Nanobody substitutions against the response regulator DivK

The surface that the nanobody covers is a largely hydrophobic patch of helices and neighbouring loops, edged by charged side chains. It belongs to the polar-differentiation response regulator DivK from Planctomycetia. All structures and binding outcomes here are computed predictions, not measurements.

Target sequence, possibly one domain of the protein: MASPPSRSPDAPARNSRVLIVDDNKDLALSLARLLSILGYEVRTEFDGARGIEAAREFQPRAILLDIGLPRIDGYQVARTLRDEGLNMLIIAISGYGQEEDRRRSQQAGMDHHVTKPVDVKTIASLIGDPA

Starting nanobody: QVQLQESGGGLVQPGGSLRLSCAASGLSSDFLKRSWYRQAPGKERELVATTRIFGGPPQYADSVKGRFTISRDNAKNTVSLQMNSLKPEDTAVYYCNLLEFRGLGVDEYWGQGTQVTVSS

A model of the two together, with the target as the first chain:
Amino acid sequence: MASPPSRSPDAPARNSRVLIVDDNKDLALSLARLLSILGYEVRTEFDGARGIEAAREFQPRAILLDIGLPRIDGYQVARTLRDEGLNMLIIAISGYGQEEDRRRSQQAGMDHHVTKPVDVKTIASLIGDPA
Amino acid sequence: QVQLQESGGGLVQPGGSLRLSCAASGLSSDFLKRSWYRQAPGKERELVATTRIFGGPPQYADSVKGRFTISRDNAKNTVSLQMNSLKPEDTAVYYCNLLEFRGLGVDEYWGQGTQVTVSS
């Protein structure tokens, strides 16, 4: 039978909104500051449930999603968003970079997997130019 | 050591043109945001123009839109400011500014400045 509609990995050209979901507030706020300097419109949330709500409300071009969130982890967040038909770019952020971790990210519907320590250049090149 | 050197300032009549250049040396990253600022006597330093990192349209102060054009030459590691239709109000010291991003850090560098004087 036909596959579910696939998401395009290419970022839409005109949206500059980025959502960061990470319970490490210092990291999230530091990354938000740097992305804002680079021209993105950035929102931060510090748990998975609020991240899901923000993804619906804010309609970001990209989500920077920590896997190790408490209660609702990043895999569950990504699956929830994809099950709802949301197609924004999801970039997993993790302390774990083994091949199995990357496979889990892909299976959850995440587009990229970035291991810590986070580098803003890597993030920005995955998101693409802000509008 | 990162160093920025501006050039191309000078005296010009109203309606004239100048082209400023800023060469950078000593960079440890290629992830950069390049800007021009200016400071007129007795005024605060203000942003004039800034590049986008991935080549989108630059941003300009309202007072210079349509008259100034920022551009970069990555091979020469320079950024330039073409200033057309100059007015006496454009008289200022112009500064090259560079933000260099590494990891989750950013360092800011300033040139020494180049004087632009628009006078009859």

Numbering is sequential along each chain and follows no antibody scheme. Each variant is made from and compared with the template, meaning the best design so far.

The first variant has threonine in place of Gly105, a binder CDR3 residue that only grazes the target's Leu34. Predicted affinity stands above that of the template, and Thr105 is carried forward. Threonine makes the same marginal contact, so the interface does not explain the gain. A branched side chain may restrain a loop that glycine leaves flexible.

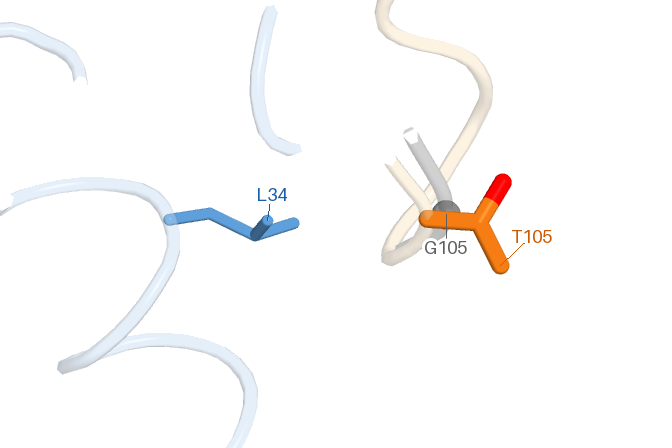
Threonine in place of Gly105 near Leu34, with the old side chain gray, the new one orange and target residues blue. In every panel, a dashed line is a polar contact in that particular model; the text goes by what most predictions agree on, which may be fewer bonds.

Next comes valine in place of the binder's Leu104, which rests against the target's Leu31, Leu34 and Val118. Against the template, this variant loses on predicted affinity and is dropped. Valine reaches only Val118. It is still hydrophobic but a carbon shorter, probably too short to span the patch.

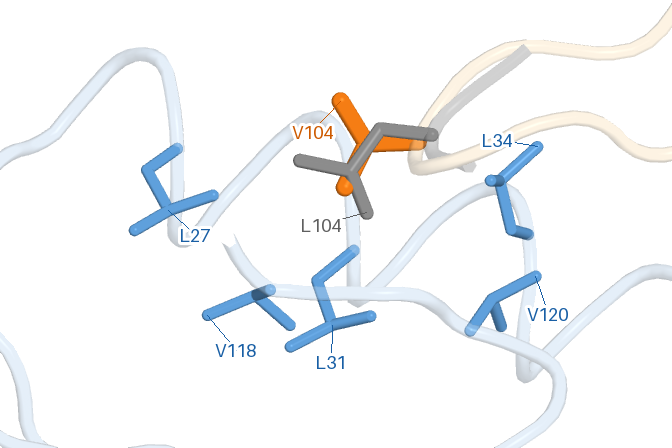
Valine in place of Leu104, with target residues Leu27, Leu31, Leu34, Val118 and Val120.

The binder then takes isoleucine in place of both Phe54 and Val106. Phe54, in CDR2, lies against the target's Ala124, Ser125 and Asp129, and Val106, in CDR3, against Leu34. The computed binding call is a loss, so the template stays. Ile54 trades Ser125 for Tyr40, Ile106 adds Ile37, and the binder's Arg52 loses its hydrogen bond to the target's Pro130 backbone. A disturbed CDR2 could be responsible, but the two substitutions cannot be separated.

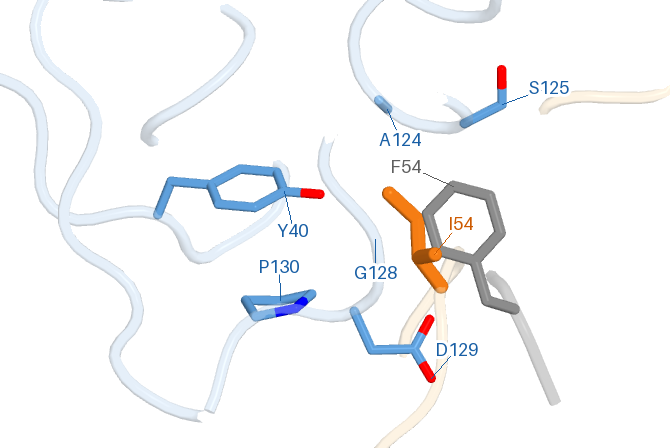
Isoleucine in place of Phe54, with target residues including Tyr40, Ala124, Ser125 and Asp129.

A CDR1 variant has threonine in place of Phe31 and leucine in place of Lys33. Phe31 contacts the target's Leu38, Val120 and Lys121, while Lys33 hydrogen-bonds to the backbone of Ile37. Relative to the template, the pair makes the modelled interaction weaker, and neither is kept. Thr31 retains only Lys121 and Leu33 just brushes Ile37, although the binder's Gly56 gains a backbone hydrogen bond to the target's Asp129. The lost ring, the lost lysine bond or both may account for the decline.

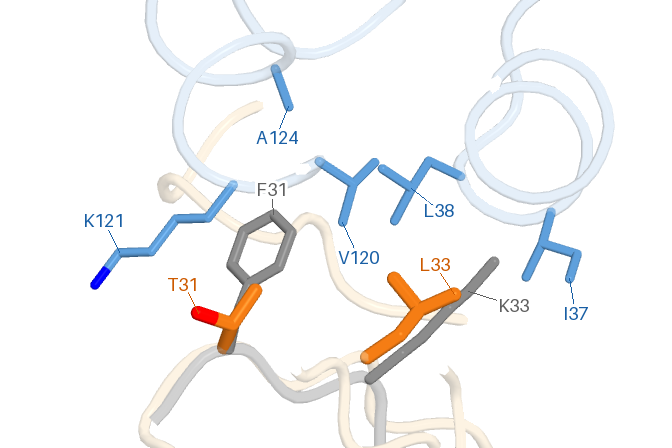
Threonine in place of Phe31 and leucine in place of Lys33, with target residues Ile37, Leu38, Val120, Lys121 and Ala124.

Asparagine in place of Leu104 alters the side chain that meets the target's Leu31, Leu34 and Val118. Here the prediction is that binding is down, and leucine stays. Asn104 touches Leu34 and hydrogen-bonds to the backbones of Val118 and Val120, and the binder's Phe54 gains a backbone bond to Asp129. However, the binder's Phe101 loses contact with Val120, and Gly103 loses its backbone bond to that residue. The new polar bonds apparently do not repay the lost hydrophobic fit and backbone pairing.

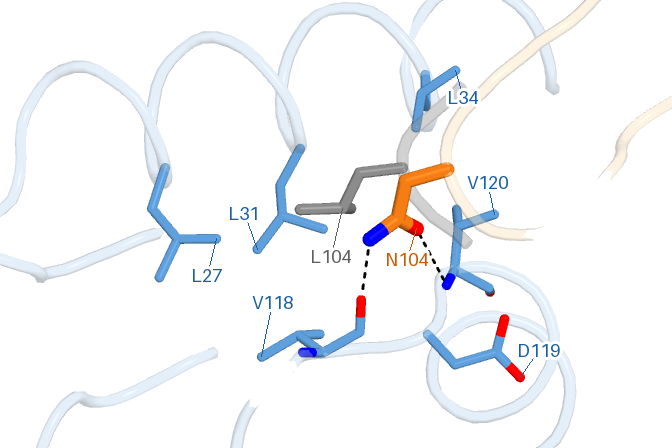
Asparagine in place of Leu104, with target residues including Leu34, Val118, Asp119 and Val120.

In CDR2, leucine goes in place of Arg52 and asparagine in place of Pro57. Arg52 hydrogen-bonds to the backbone of the target's Pro130, whereas Pro57 has no lasting target contact. Expected affinity stands above the template's, and both substitutions are carried forward. Leu52 sits against Asp129, and Asn57 makes no stable contact either. The binder's Phe54 and Gly56 gain backbone hydrogen bonds to Asp129, and Phe31 reaches Ala124. The loop may be seating better, though neither substitution can be credited alone.

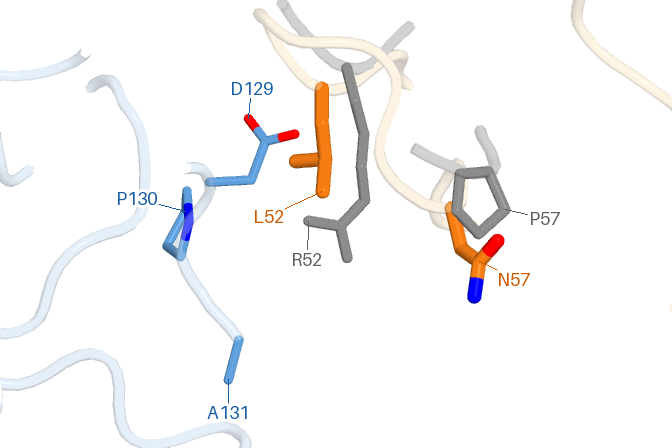
Leucine in place of Arg52 and asparagine in place of Pro57, with target residues Asp129, Pro130 and Ala131.

Another variant combines leucine in place of Phe31 with glycine in place of Thr105. The ring now touches the target's Leu38, Val120, Lys121 and Ala124, and the threonine skims Leu34. This variant loses heavily to the template on predicted affinity and is discarded. Leu31 gives up Leu38 and Ala124, while Gly105 still skims Leu34. New contacts from the binder's Leu52 to Pro130 and Phe54 to Gly128 do not compensate. Undoing the earlier threonine gain probably costs something, and the smaller side chain at position 31 may add to that.

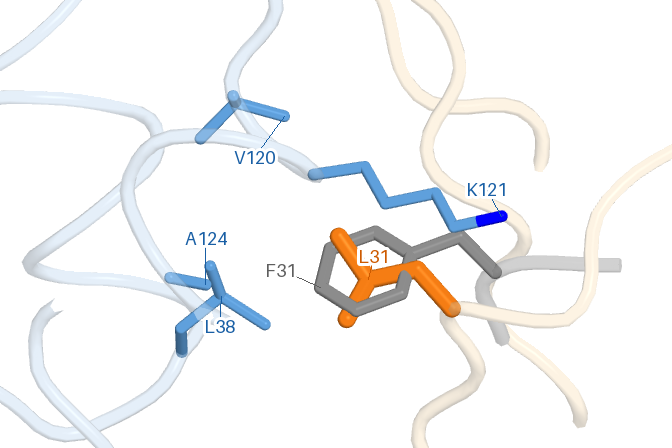
Leucine in place of Phe31, with target residues Leu38, Val120, Lys121 and Ala124.

Tryptophan in place of Phe31 is paired with proline in place of Leu99. Phe31 has the same target partners as before, and Leu99, in CDR3, only grazes Ile37. The modelled binding call is a large loss, and the template is unchanged. Trp31 holds no consistent contact. Instead, the binder's Leu32 meets Leu38 and Lys121, Lys33 meets Leu38, and Pro99 settles against Ile37. This suggests that CDR1 rearranges because the larger ring does not fit, but proline could also be distorting CDR3.

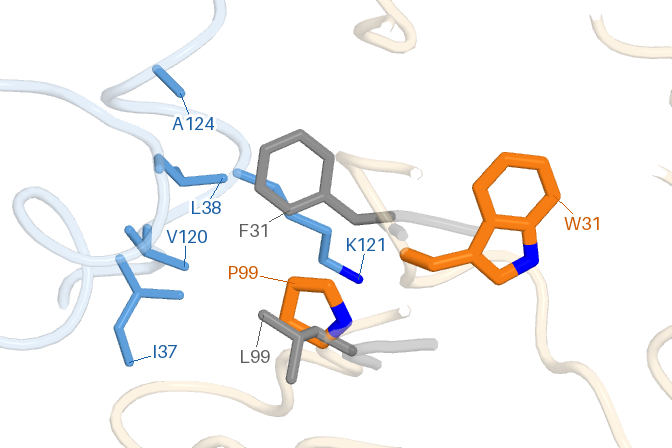
Tryptophan in place of Phe31 and proline in place of Leu99, with target residues Ile37, Leu38, Val120, Lys121 and Ala124.

Valine in place of Lys33 is the only substitution in the next variant, at the residue that hydrogen-bonds to the target's Ile37 backbone. Relative to the template, it makes the predicted interaction much weaker, so lysine stays. Val33 makes only glancing contact with Leu38, and the binder's Phe31 slips off Ala124. Like the leucine tried earlier, valine has no side-chain donor for the backbone carbonyl, and that bond plausibly helps to position CDR1.

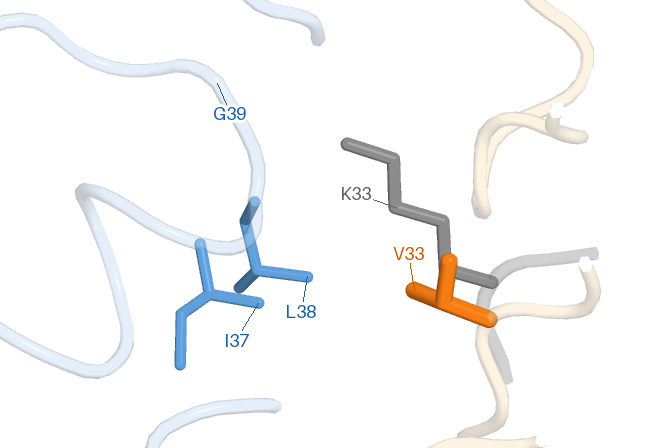
Valine in place of Lys33, with target residues Ile37, Leu38 and Gly39.

Leucine in place of Val106 lengthens a binder side chain that leans on the target's Leu34. The computed call is that binding is about flat, and the template keeps valine. Leu106 also touches just Leu34, so the extra carbon seems to be accommodated without finding anything new.

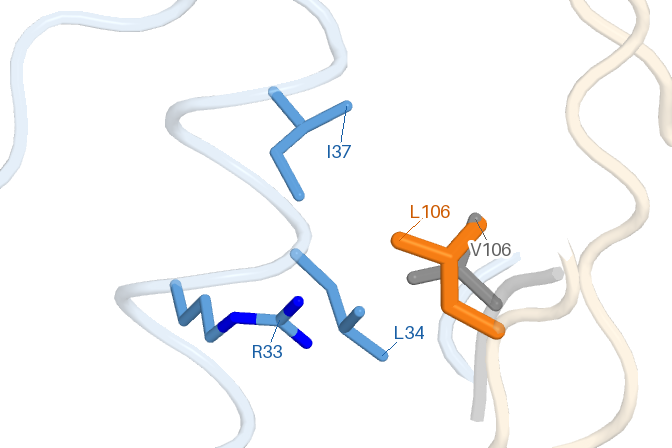
Leucine in place of Val106, with target residues Arg33, Leu34 and Ile37.

Aspartate then goes in place of Leu104, which in this template contacts the target's Leu31 and Leu34. Predicted affinity stands below the template's, and the variant is set aside. Asp104 hardly reaches Leu34 and the binder's Phe101 loses that residue, though Phe54 picks up Gly128. A charge is costly to bury among leucines. Together with valine and asparagine, this points to a need for both length and hydrophobicity here.

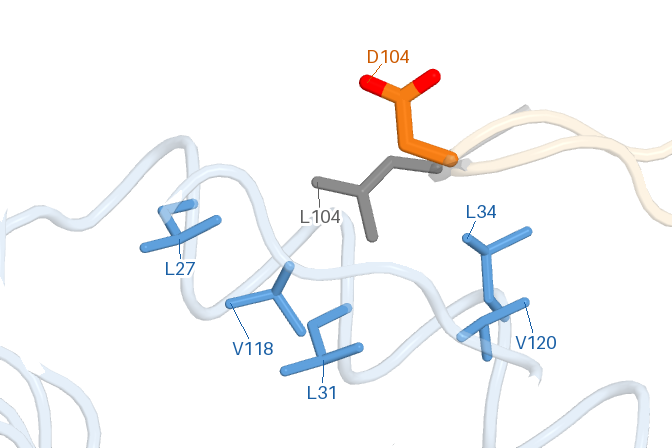
Aspartate in place of Leu104, with target residues Leu27, Leu31, Leu34, Val118 and Val120.

The following variant has aspartate in place of Phe31 and isoleucine in place of Phe101. Both rings touch the target's Leu38 and Val120, with Phe31 extending to Lys121 and Ala124, and Phe101 to Leu34 and Ile37. Against the template, the variant loses by a wide margin on expected affinity and is dropped. Its placement on the target is too uncertain for contacts to be read. Removing both rings probably strips the hydrophobic centre of the interface, but their separate shares are unknown.

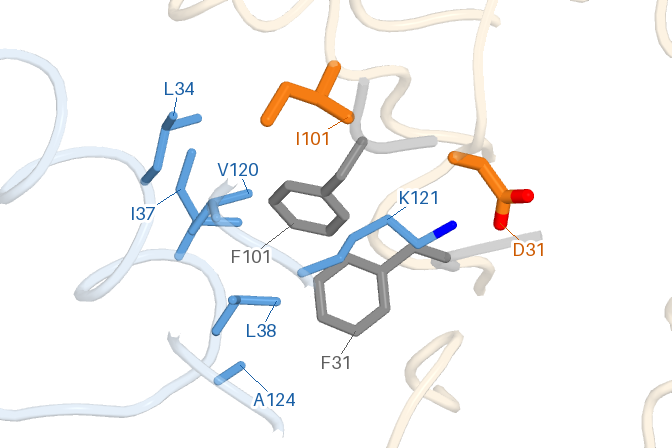
Aspartate in place of Phe31 and isoleucine in place of Phe101, with target residues Leu34, Ile37, Leu38, Val120, Lys121 and Ala124.

Proline in place of Ile53 changes a CDR2 residue that sits against the target's Leu38. The predicted binding call is a gain, and Pro53 joins the template. Proline keeps the Leu38 contact, and the binder's Leu52 moves from Asp129 onto Leu38, while Phe54 loses its backbone bond to Asp129. Proline's rigid ring may hold the loop in a shape that covers Leu38 more fully.

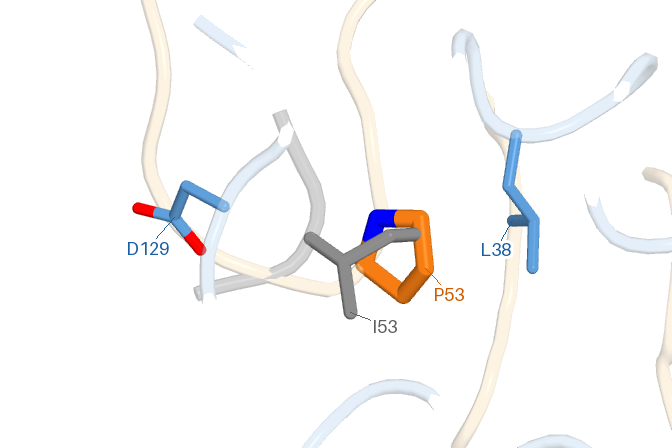
Proline in place of Ile53, with target residues Leu38 and Asp129.

Glutamate in place of Asp30 comes together with arginine in place of Phe101. Asp30 forms a salt bridge with the target's Lys121, and Phe101 lies among Leu34, Ile37, Leu38 and Val120. Relative to the template, the modelled interaction is far weaker, and neither substitution is kept. No reliable bound arrangement emerges. Glutamate preserves the negative charge, so arginine in a hydrophobic site is the likelier cause, although it is not tested alone.

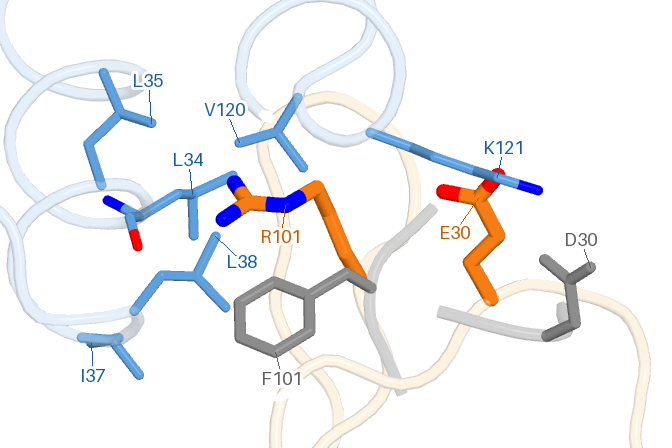
Glutamate in place of Asp30 and arginine in place of Phe101, laid onto the earlier design's pose, with target residues including Leu34, Leu38, Val120 and Lys121.

Leucine goes in place of Phe54, whose ring now touches the target's Tyr40, Ala124, Asp129 and Pro130. The prediction is that binding is roughly flat, so phenylalanine stays. Leu54 retains only Ala124, which suggests that the ring's other contacts contribute little.

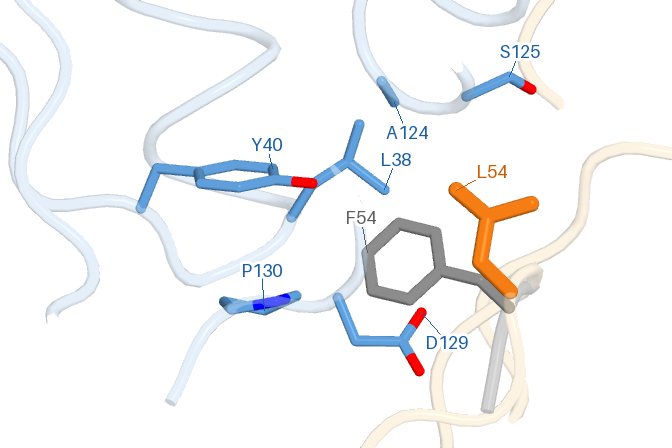
Leucine in place of Phe54, with target residues including Tyr40, Ala124, Asp129 and Pro130.

The best design overall has leucine in place of Arg52, proline in place of Ile53, asparagine in place of Pro57 and threonine in place of Gly105. Its predicted binding is far better than that of the starting nanobody, and its interface is modelled with confidence.

Final nanobody: QVQLQESGGGLVQPGGSLRLSCAASGLSSDFLKRSWYRQAPGKERELVATTLPFGGNPQYADSVKGRFTISRDNAKNTVSLQMNSLKPEDTAVYYCNLLEFRGLTVDEYWGQGTQVTVSS

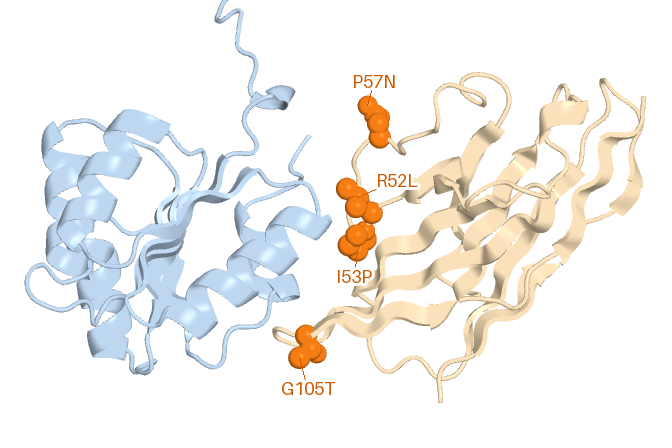
The final complex, with the target pale blue, the binder pale orange and side chains that differ from the start as orange spheres.

For this target, the predictions favor hydrophobic cover over Leu31, Leu34, Ile37, Leu38, Val118 and Val120. The binder supplies it mainly through Leu104, Phe31 and Phe101, though the two rings are only ever replaced alongside other residues. Around that centre, the favored design keeps Lys33 bonded to the target's Ile37 backbone, Asp30 paired with Lys121, and the Gly103 backbone bonded to Asp119 and Val120.

The predicted gains come from the surrounding loop positions: threonine at 105, proline at 53, and leucine at 52 together with asparagine at 57. Binder positions 54 and 106 each tolerate leucine. The predictions argue against a shorter, polar or charged side chain at 104, an aliphatic one at 33 and, less directly, any of the tested replacements for Phe31 or Phe101.